A tyrosine on the last helix of the target, a bacterial response regulatory domain-containing protein, lies among the residues covered by a 63-residue minibinder. Around it are small helical side chains, an aromatic strand and scattered charges.

Target sequence: MKNIVVCIGNGLLSEAIIKMLQNSGEFKPFRVLIQKKSNIANDCEALSADILLLDVSYASGTTMETRLKEVKQVREKIPPCKLVMLCDENSAPDIAREVANAKKDGLIDAFFYSSVTEKYLTAALASL

Starting binder sequence: NKKKKKEIKENRQEGKKEFLELLKKPKKKKKAKKLYEALKDYAKVRPELKEVVKEFKKALKEL

Structure prediction before any mutation:
């Protein structure tokens, strides 16, 4: 069973993903809130995270620059932790392009669009 | 906006490589089959993935 830290600003989406991961029986999910004083790398270490799933969106106030800094800190502190981004390819195709480039550059391990089905997202995360 | 829709379509087409990388990760046939079935379902809402589904089916037969 894998520990997965979920940091997604949209509360309804975050709760849906947590429920999906719990129902799969393959994950122990932990929700971490977006807070200006929080250090996500410390949270991931304390929770023994195998996977970090976080969003990049204008609506949640998370910039790609901020998210890249956070994933760099996690990679440095917890090298085995898989780094996964979720973005909305329809409302923010510029962010989607930046996320895809981060994957290409090796800064993250996977990404998904918010159009992804629950079944595929669960199976893909289990295969990381 | 026509430009935004075109960019979305291009991003989806160029993202096919990411799916091919994920399809190489399962080493056991049972896990690979589960991912294949999930990918087939996802391709119903992202038709550009149908080519990726065909490639994975071929790889699954050899596993």
């Amino acid at each position: 069973m894998k520990n997965i830290v979920v940091c997604i600003g949209n509360g309804l989406l975050s709760e849906a993903i947590i429920k999906m991961l719990q129902n799969s029986g393959e994950f122990k999910p932990f929700r971490v809130l977006i807070q200006k004083k929080s250090n996500i790398a410390n949270d991931c270490e304390a929770l023994s995270a195998d996977i970090l799933l976080l969003d990049v969106s204008y609506a949640s106030g998370t910039t790609m620059e901020t998210r890249l800094k956070e994933v760099k800190q996690v990679r440095e502190k917890i090298p085995p932790c898989k780094l996964v981004m979720l973005c909305d390819e329809n409302s923010a195709p510029d962010i989607a392009r930046e996320v895809a480039n981060a994957k290409k550059d090796g800064l993250i391990d996977a990404f998904f669009y918010s159009s992804v089905t629950e079944k595929y997202l669960t199976a893909a995360l289990a295969s990381l | 906006n026509k430009k935004k829709k075109k960019e979305i379509k291009e991003n989806r087409q160029e993202g096919k490589k990411e799916f091919l990388e994920l399809l190489k990760k399962p080493k056991k046939k049972k896990k690979a089959k589960k991912l294949y079935e999930a990918l087939k379902d996802y391709a119903k809402v992202r038709p550009e993935l149908k080519e990726v589904v065909k490639e994975f089916k071929k790889a699954l037969k050899e596993l």

That tyrosine is the target's Tyr120, and both the first and second helices of the binder touch it. Every structure here is computed, and every statement about binding is a prediction drawn from a modeled interface, not a measurement. Each mutant carries substitutions in the binder and is compared with the template, the best design so far, which is initially the starting sequence.

We begin with Lys4 to Glu, in the first helix. The lysine rests against the target's Ser91 and Pro93 and hydrogen bonds to the Ser91 backbone. If this substitution were made, binding would probably be compromised. The mutant has no reliable pose, but a likely reason is that glutamate cannot donate that hydrogen bond.

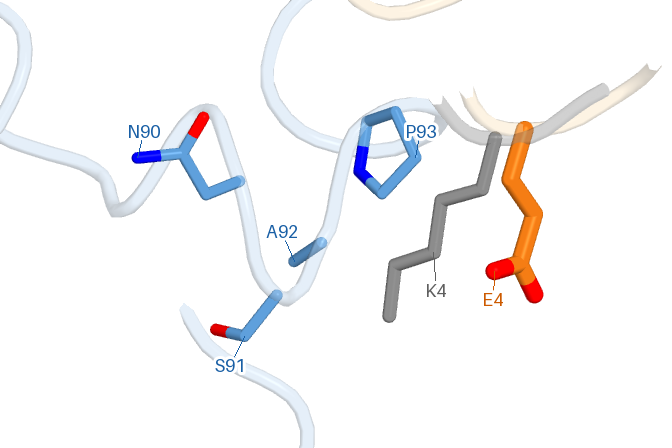
Lys4 to Glu near target Ser91 and Pro93, with the old side chain gray, the new one orange and target residues blue. Each close-up shows one of several predicted models, with close polar atoms joined by dashes; the text goes by what most predictions agree on, which may be fewer bonds.

Lys34 to Arg alters a second-helix residue that forms a salt bridge with target Glu26. This mutant is predicted to bind more weakly than the template. The charge is conserved, so the contacts offer no clear explanation.

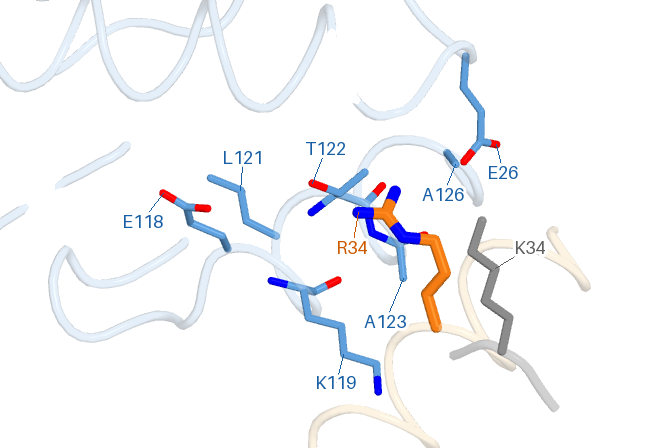
Lys34 to Arg, overlaid on the template's pose near target Glu26 and Ala123.

Leu39, in the second helix, lies against target Tyr120. If the binder takes on Leu39 to Arg, its predicted engagement is severely impaired. A charged group is presumably a poor replacement for a compact hydrocarbon at this spot beside the ring.

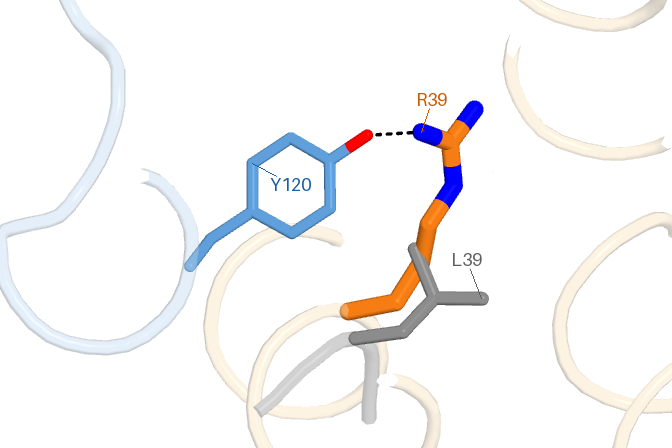
Leu39 to Arg beside target Tyr120.

The next mutant combines Ile8 to Leu, Leu35 to Ala, Leu39 to Phe and Arg46 to Glu. On the target, Ile8 touches Asn90 and Pro93, both leucines touch Tyr120, and the loop residue Arg46 meets Tyr113. For this mutant, predicted affinity falls steeply. Altered packing or the charge reversal could be responsible, but their effects cannot be separated.

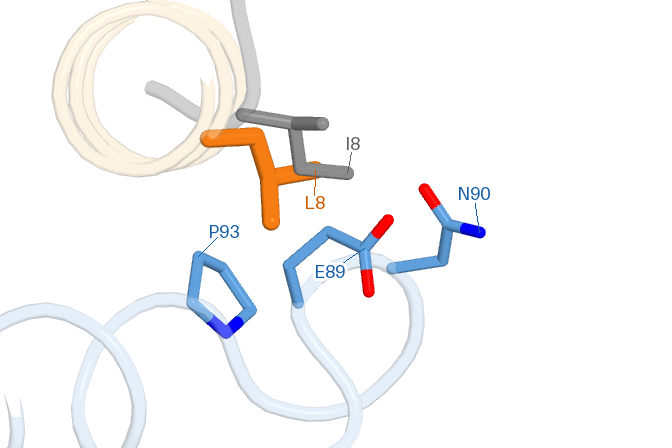
Ile8 to Leu, overlaid near target Glu89, Asn90 and Pro93.

Glu18 to Tyr and Glu21 to Tyr come with Leu35 to Asn and Leu39 to Gly. Both glutamates pair with target Lys103, while the leucines cover target Tyr120, with Leu35 also reaching the target's Ala123 and Ala124. The mutant's modeled affinity decreases greatly, plausibly because salt bridges and nonpolar packing are removed together.

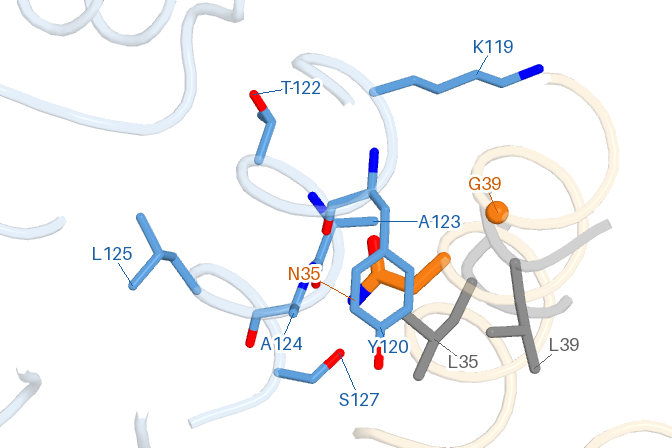
Leu35 to Asn and Leu39 to Gly, overlaid near target Tyr120, Ala123 and Ala124.

Arg46 to Ile changes only the loop residue that leans on target Tyr113. Versus the template, it is expected to bind far worse. A short, branched hydrocarbon may lack the reach or polarity this position needs.

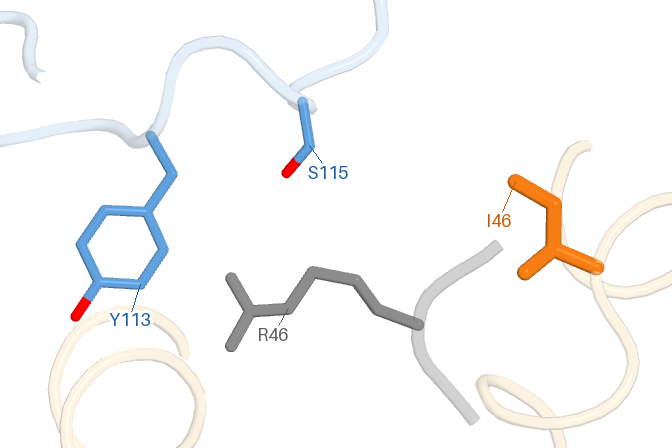
Arg46 to Ile, overlaid near target Tyr113 and Ser115.

Ala38 to Met lengthens a second-helix side chain that sits against target Lys119 and Tyr120. With this substitution, binding is predicted to be badly compromised. The helices probably approach too closely here to admit methionine.

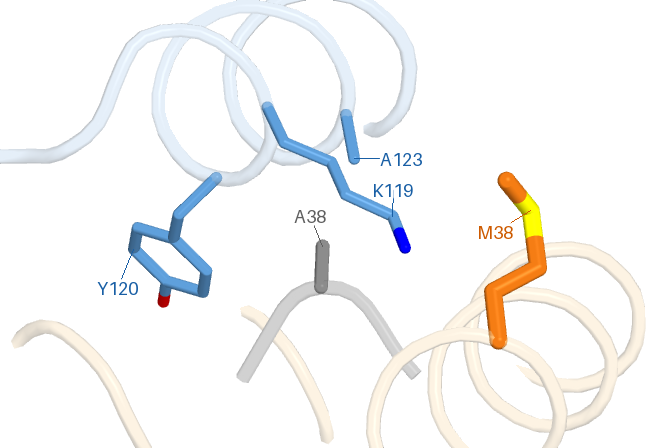
Ala38 to Met, overlaid near target Lys119, Tyr120 and Ala123.

Asp41 to Thr concerns a second-helix residue with no lasting contact to the target. The mutant is computed to bind much more weakly than the template, a result the contacts do not explain.

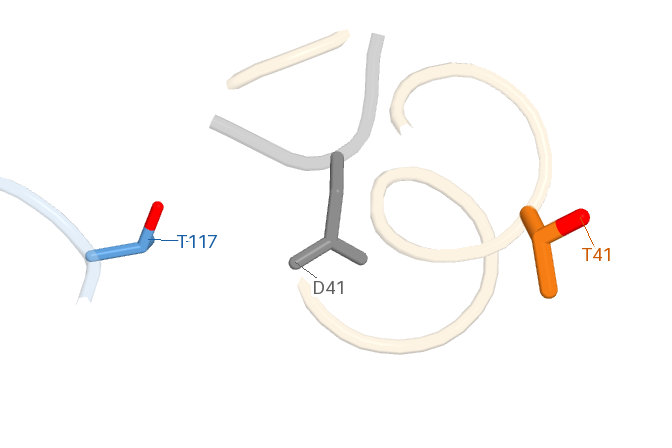
Asp41 to Thr, overlaid near target Thr117.

Now consider Lys4 to Ile, Ile8 to Val, Leu39 to Tyr and Arg46 to Lys. The first two positions touch target Pro93, and the others touch target Tyr120 and Tyr113, respectively. If the binder takes on this set, its modeled engagement is strongly impaired. Losing the hydrogen bond from Lys4 may contribute, although no single substitution can be blamed.

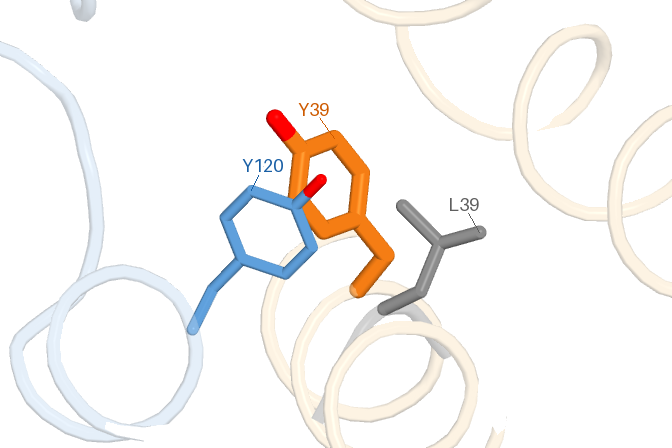
Leu39 to Tyr, overlaid beside target Tyr120.

Another mutant joins Lys4 to Gln, Glu7 to Trp, Ala38 to Val and Asp41 to Asn. Lys4 and Glu7 contact target Pro93, Glu7 also pairs with target Arg97, Ala38 meets target Lys119 and Tyr120, and Asp41 has no regular partner. Here predicted affinity falls far below the template's. A lost salt bridge and crowding at position 38 are both possible causes.

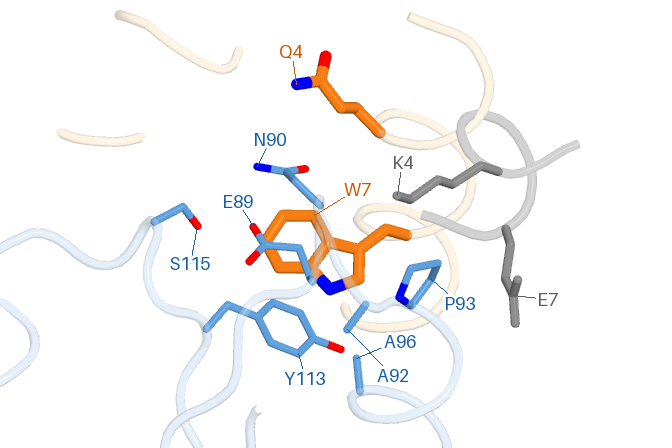
Glu7 to Trp and Lys4 to Gln, overlaid near target Asn90, Pro93 and Ala96.

Lys4 to Pro is tried with Glu21 to Asp, Glu37 to Asp and Tyr42 to Phe. Lys4 meets target Ser91 and Pro93, Glu21 pairs with target Lys103, Glu37 grazes target Lys119, and Tyr42 lies across the target's Ser115, Val116, Thr117 and Tyr120. The mutant's computed affinity decreases sharply. Proline may disturb the first helix, though the shorter acids or the missing hydroxyl could also matter.

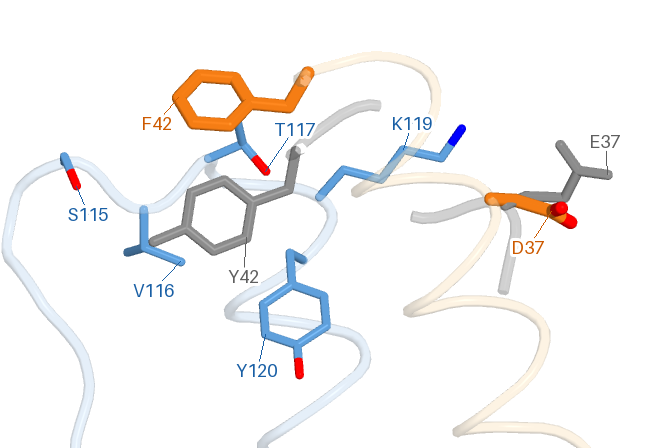
Tyr42 to Phe and Glu37 to Asp, overlaid near target Val116, Thr117, Lys119 and Tyr120.

Ala38 to Ser adds just a hydroxyl to the side chain facing target Lys119 and Tyr120. Versus the template, it is predicted to bind far worse. Taken with methionine and valine, this suggests a position that needs to be both small and nonpolar.

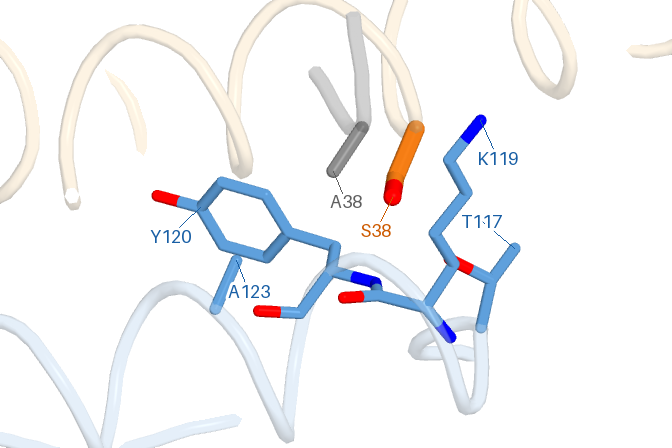
Ala38 to Ser, overlaid near target Lys119 and Tyr120.

Phe19 to Arg replaces a first-helix ring that rests on target Tyr120. If this substitution were made, binding would be expected to improve greatly. The arginine lies against target Phe112 and Tyr120 and hydrogen bonds to both Tyr120 and the target's Phe111 backbone. Elsewhere, binder Glu14 gains contact with target Ala100, while binder Arg12 loses its salt bridge to target Glu89.

Arginine probably suits this spot because its long stem preserves packing while its tip reaches polar groups that phenylalanine cannot hydrogen bond with. Compare arginine at position 39: two neighbors of the same tyrosine can call for different chemistry. The Arg19 mutant becomes the template.

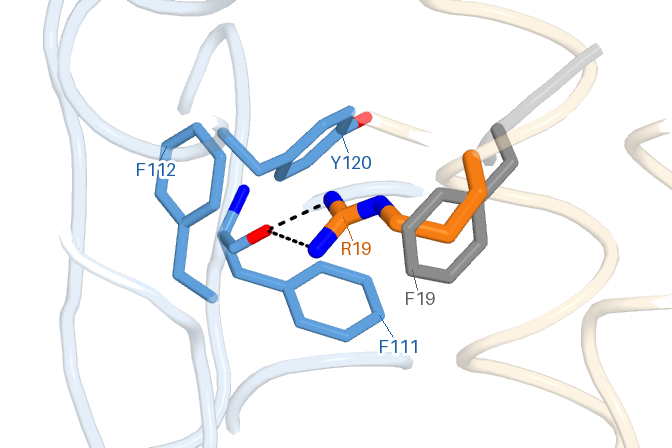
Phe19 to Arg among target Phe111, Phe112 and Tyr120.

Glu18 to Val changes the adjacent residue, which pairs with target Lys103, touches target Ala110 and Phe111, and hydrogen bonds to the Phe111 backbone. This mutant is modeled as binding much more weakly than the template. Valine can make neither polar interaction, which likely accounts for the loss.

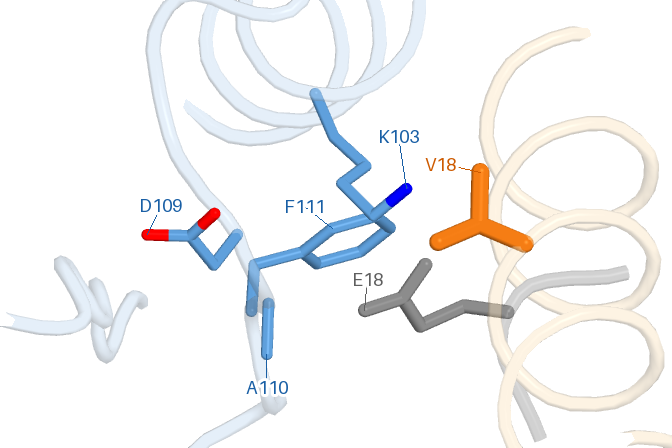
Glu18 to Val near target Lys103, Ala110 and Phe111.

Next come Glu7 to Lys, Asn11 to Ser, Leu22 to Glu and Arg46 to His. Glu7 pairs with target Arg97, Asn11 hydrogen bonds to the target backbone at Pro93 and Arg97, Leu22 covers target Ala110 and Phe112, and Arg46 now engages target Glu89 and Ser115. If the binder takes on all four, its predicted engagement is heavily impaired. A positive charge facing Arg97 and an acid on a nonpolar patch are plausible liabilities.

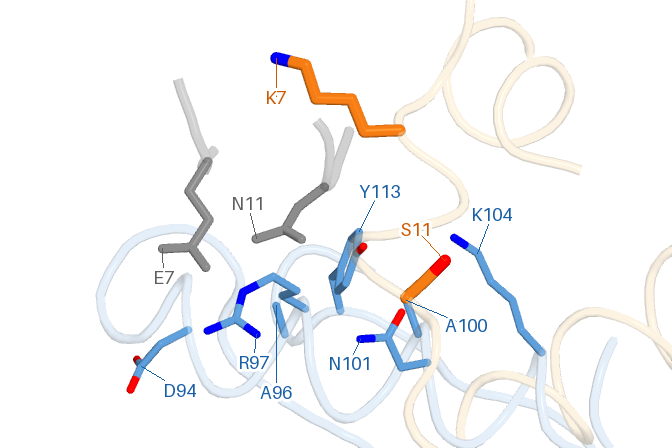
Asn11 to Ser and Glu7 to Lys, overlaid near target Asp94, Ala96, Arg97 and Tyr113.

Lys16 to Val alters a first-helix residue that has no consistent target partner. For this mutant, predicted affinity rises. The valine reaches target Tyr120 and the pose shifts: binder Ile8 picks up target Glu89 and Tyr113, while binder Asn11 gains target Ala100 and gives up its hydrogen bond to target Pro93. Added nonpolar contact with the tyrosine is a likely cause, though the shift may contribute. Val16 joins Arg19 in the template.

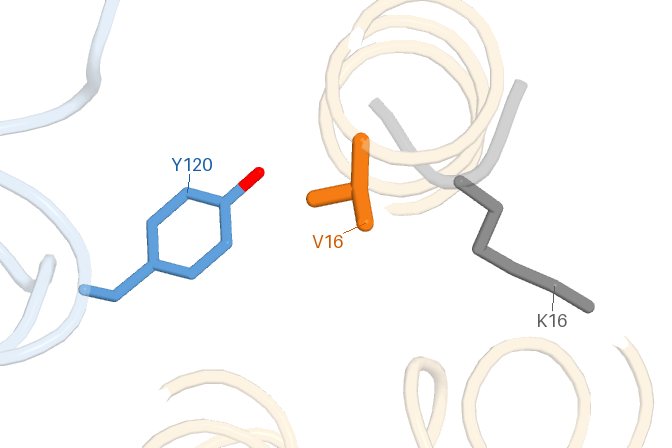
Lys16 to Val beside target Tyr120, with the old binder laid onto the new pose.

Val16 to Ile is then combined with Lys34 to Arg, Leu35 to Ile and Arg46 to His. Val16 touches target Tyr120, Lys34 pairs with target Glu26, Leu35 spans target Tyr120, Ala123 and Ala124, and Arg46 hydrogen bonds to target Ser115. The mutant's modeled affinity increases, and all four substitutions enter the template.

Ile16 and His46 keep their predecessors' contacts, Arg34 adds target Ala123 to its salt bridge, and Ile35 touches only that alanine. Binder Arg19 regains its contact with target Phe112 and its hydrogen bond to Tyr120, and also reaches target Ala124. Better seating of Arg19 may explain the gain, but no one substitution can claim it. Arg34 alone was unfavorable in the starting design, so its effect appears to depend on its surroundings.

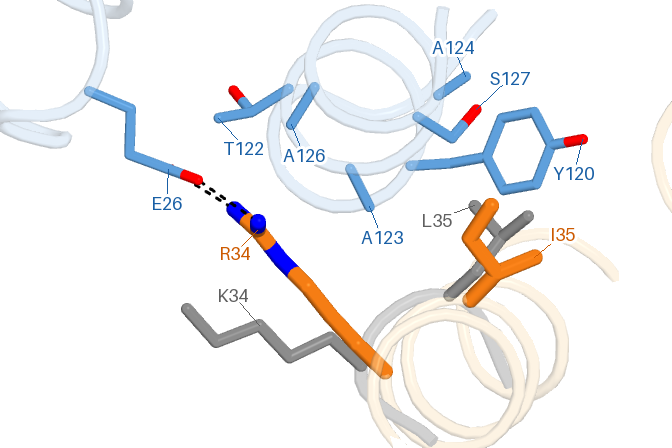
Leu35 to Ile and Lys34 to Arg near target Glu26, Tyr120 and Ala123.

Consider Glu7 to Gln, Gly15 to Tyr, Arg34 to Trp and Tyr42 to Trp together. Glu7 and Arg34 pair with target Arg97 and Glu26, respectively, Gly15 just brushes target Phe111, and Tyr42 covers target Val116, Thr117 and Tyr120. Versus the template, this mutant is expected to bind far worse. It removes salt bridges while adding bulky rings, and either could upset the fit.

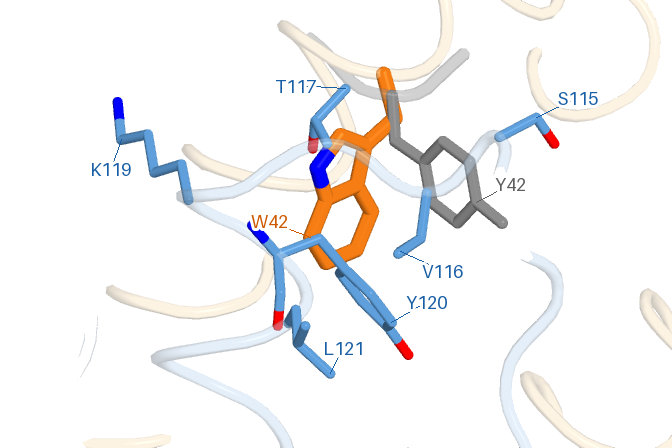
Tyr42 to Trp, overlaid near target Val116, Thr117 and Tyr120.

Gly15 to Ala adds a methyl group where the first helix skims target Phe111. If it were made, predicted binding would be compromised. The alanine contacts target Phe111 and Tyr113, and binder Ile8 and Arg12 gain target Asn90. However, binder Lys4 loses a salt bridge to target Asp94, and Ile8 leaves target Pro93 and Ala96. Even a methyl seems to displace the helix, so a new local contact can cost more elsewhere.

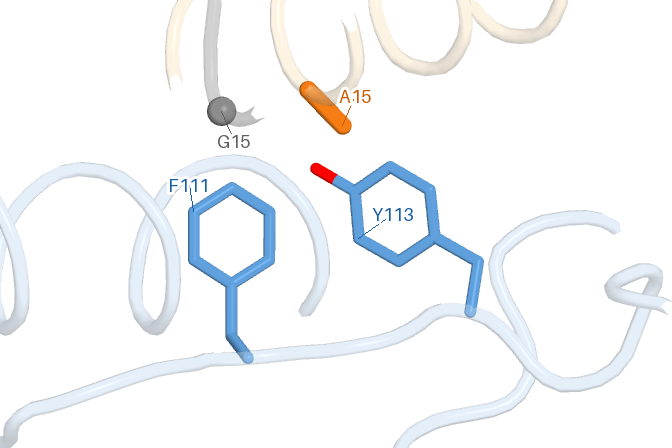
Gly15 to Ala beside target Phe111 and Tyr113.

The best design overall therefore keeps Gly15 and carries Lys16 to Ile, Phe19 to Arg, Lys34 to Arg, Leu35 to Ile and Arg46 to His. Its interface is modeled with confidence, and it is predicted to bind far better than the start.

Final binder sequence: NKKKKKEIKENRQEGIKERLELLKKPKKKKKAKRIYEALKDYAKVHPELKEVVKEFKKALKEL

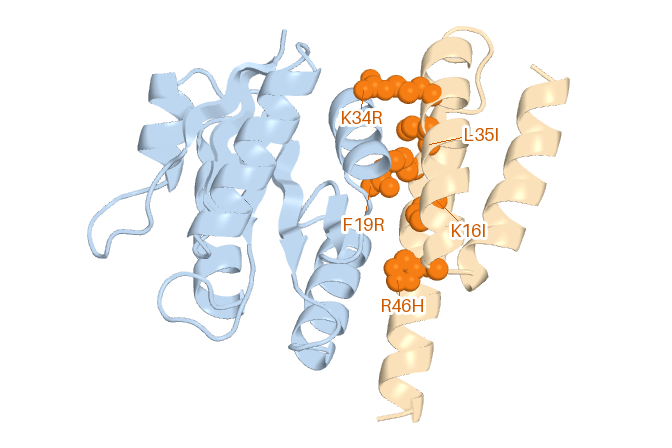
The whole final complex, with the target pale blue, the binder pale orange and side chains that differ from the start as orange spheres.

The predictions favor a binder that surrounds target Tyr120 with a branched nonpolar residue at position 16, alanine at 38, leucine at 39 and tyrosine at 42. Arginine at 19, the clearest single gain, hydrogen bonds to Tyr120 while lying against target Phe112. Binder Ile8 and Ile35 extend the packing toward target Tyr113 and Ala123, and glycine at 15 appears to let the first helix sit close.

Around this center, the favored design matches charges: binder Lys4, Glu7, Arg12, Glu18, Arg34 and Asp41 meet target Asp94, Arg97, Glu89, Lys103, Glu26 and Lys119, respectively. A polar side chain at binder position 46 hydrogen bonds to target Ser115. The predictions argue against adding bulk at 15, bulk or polarity at 38, a positive charge at 39, an acid at 4 or isoleucine at 46, and against giving up the acids at 18 and 41.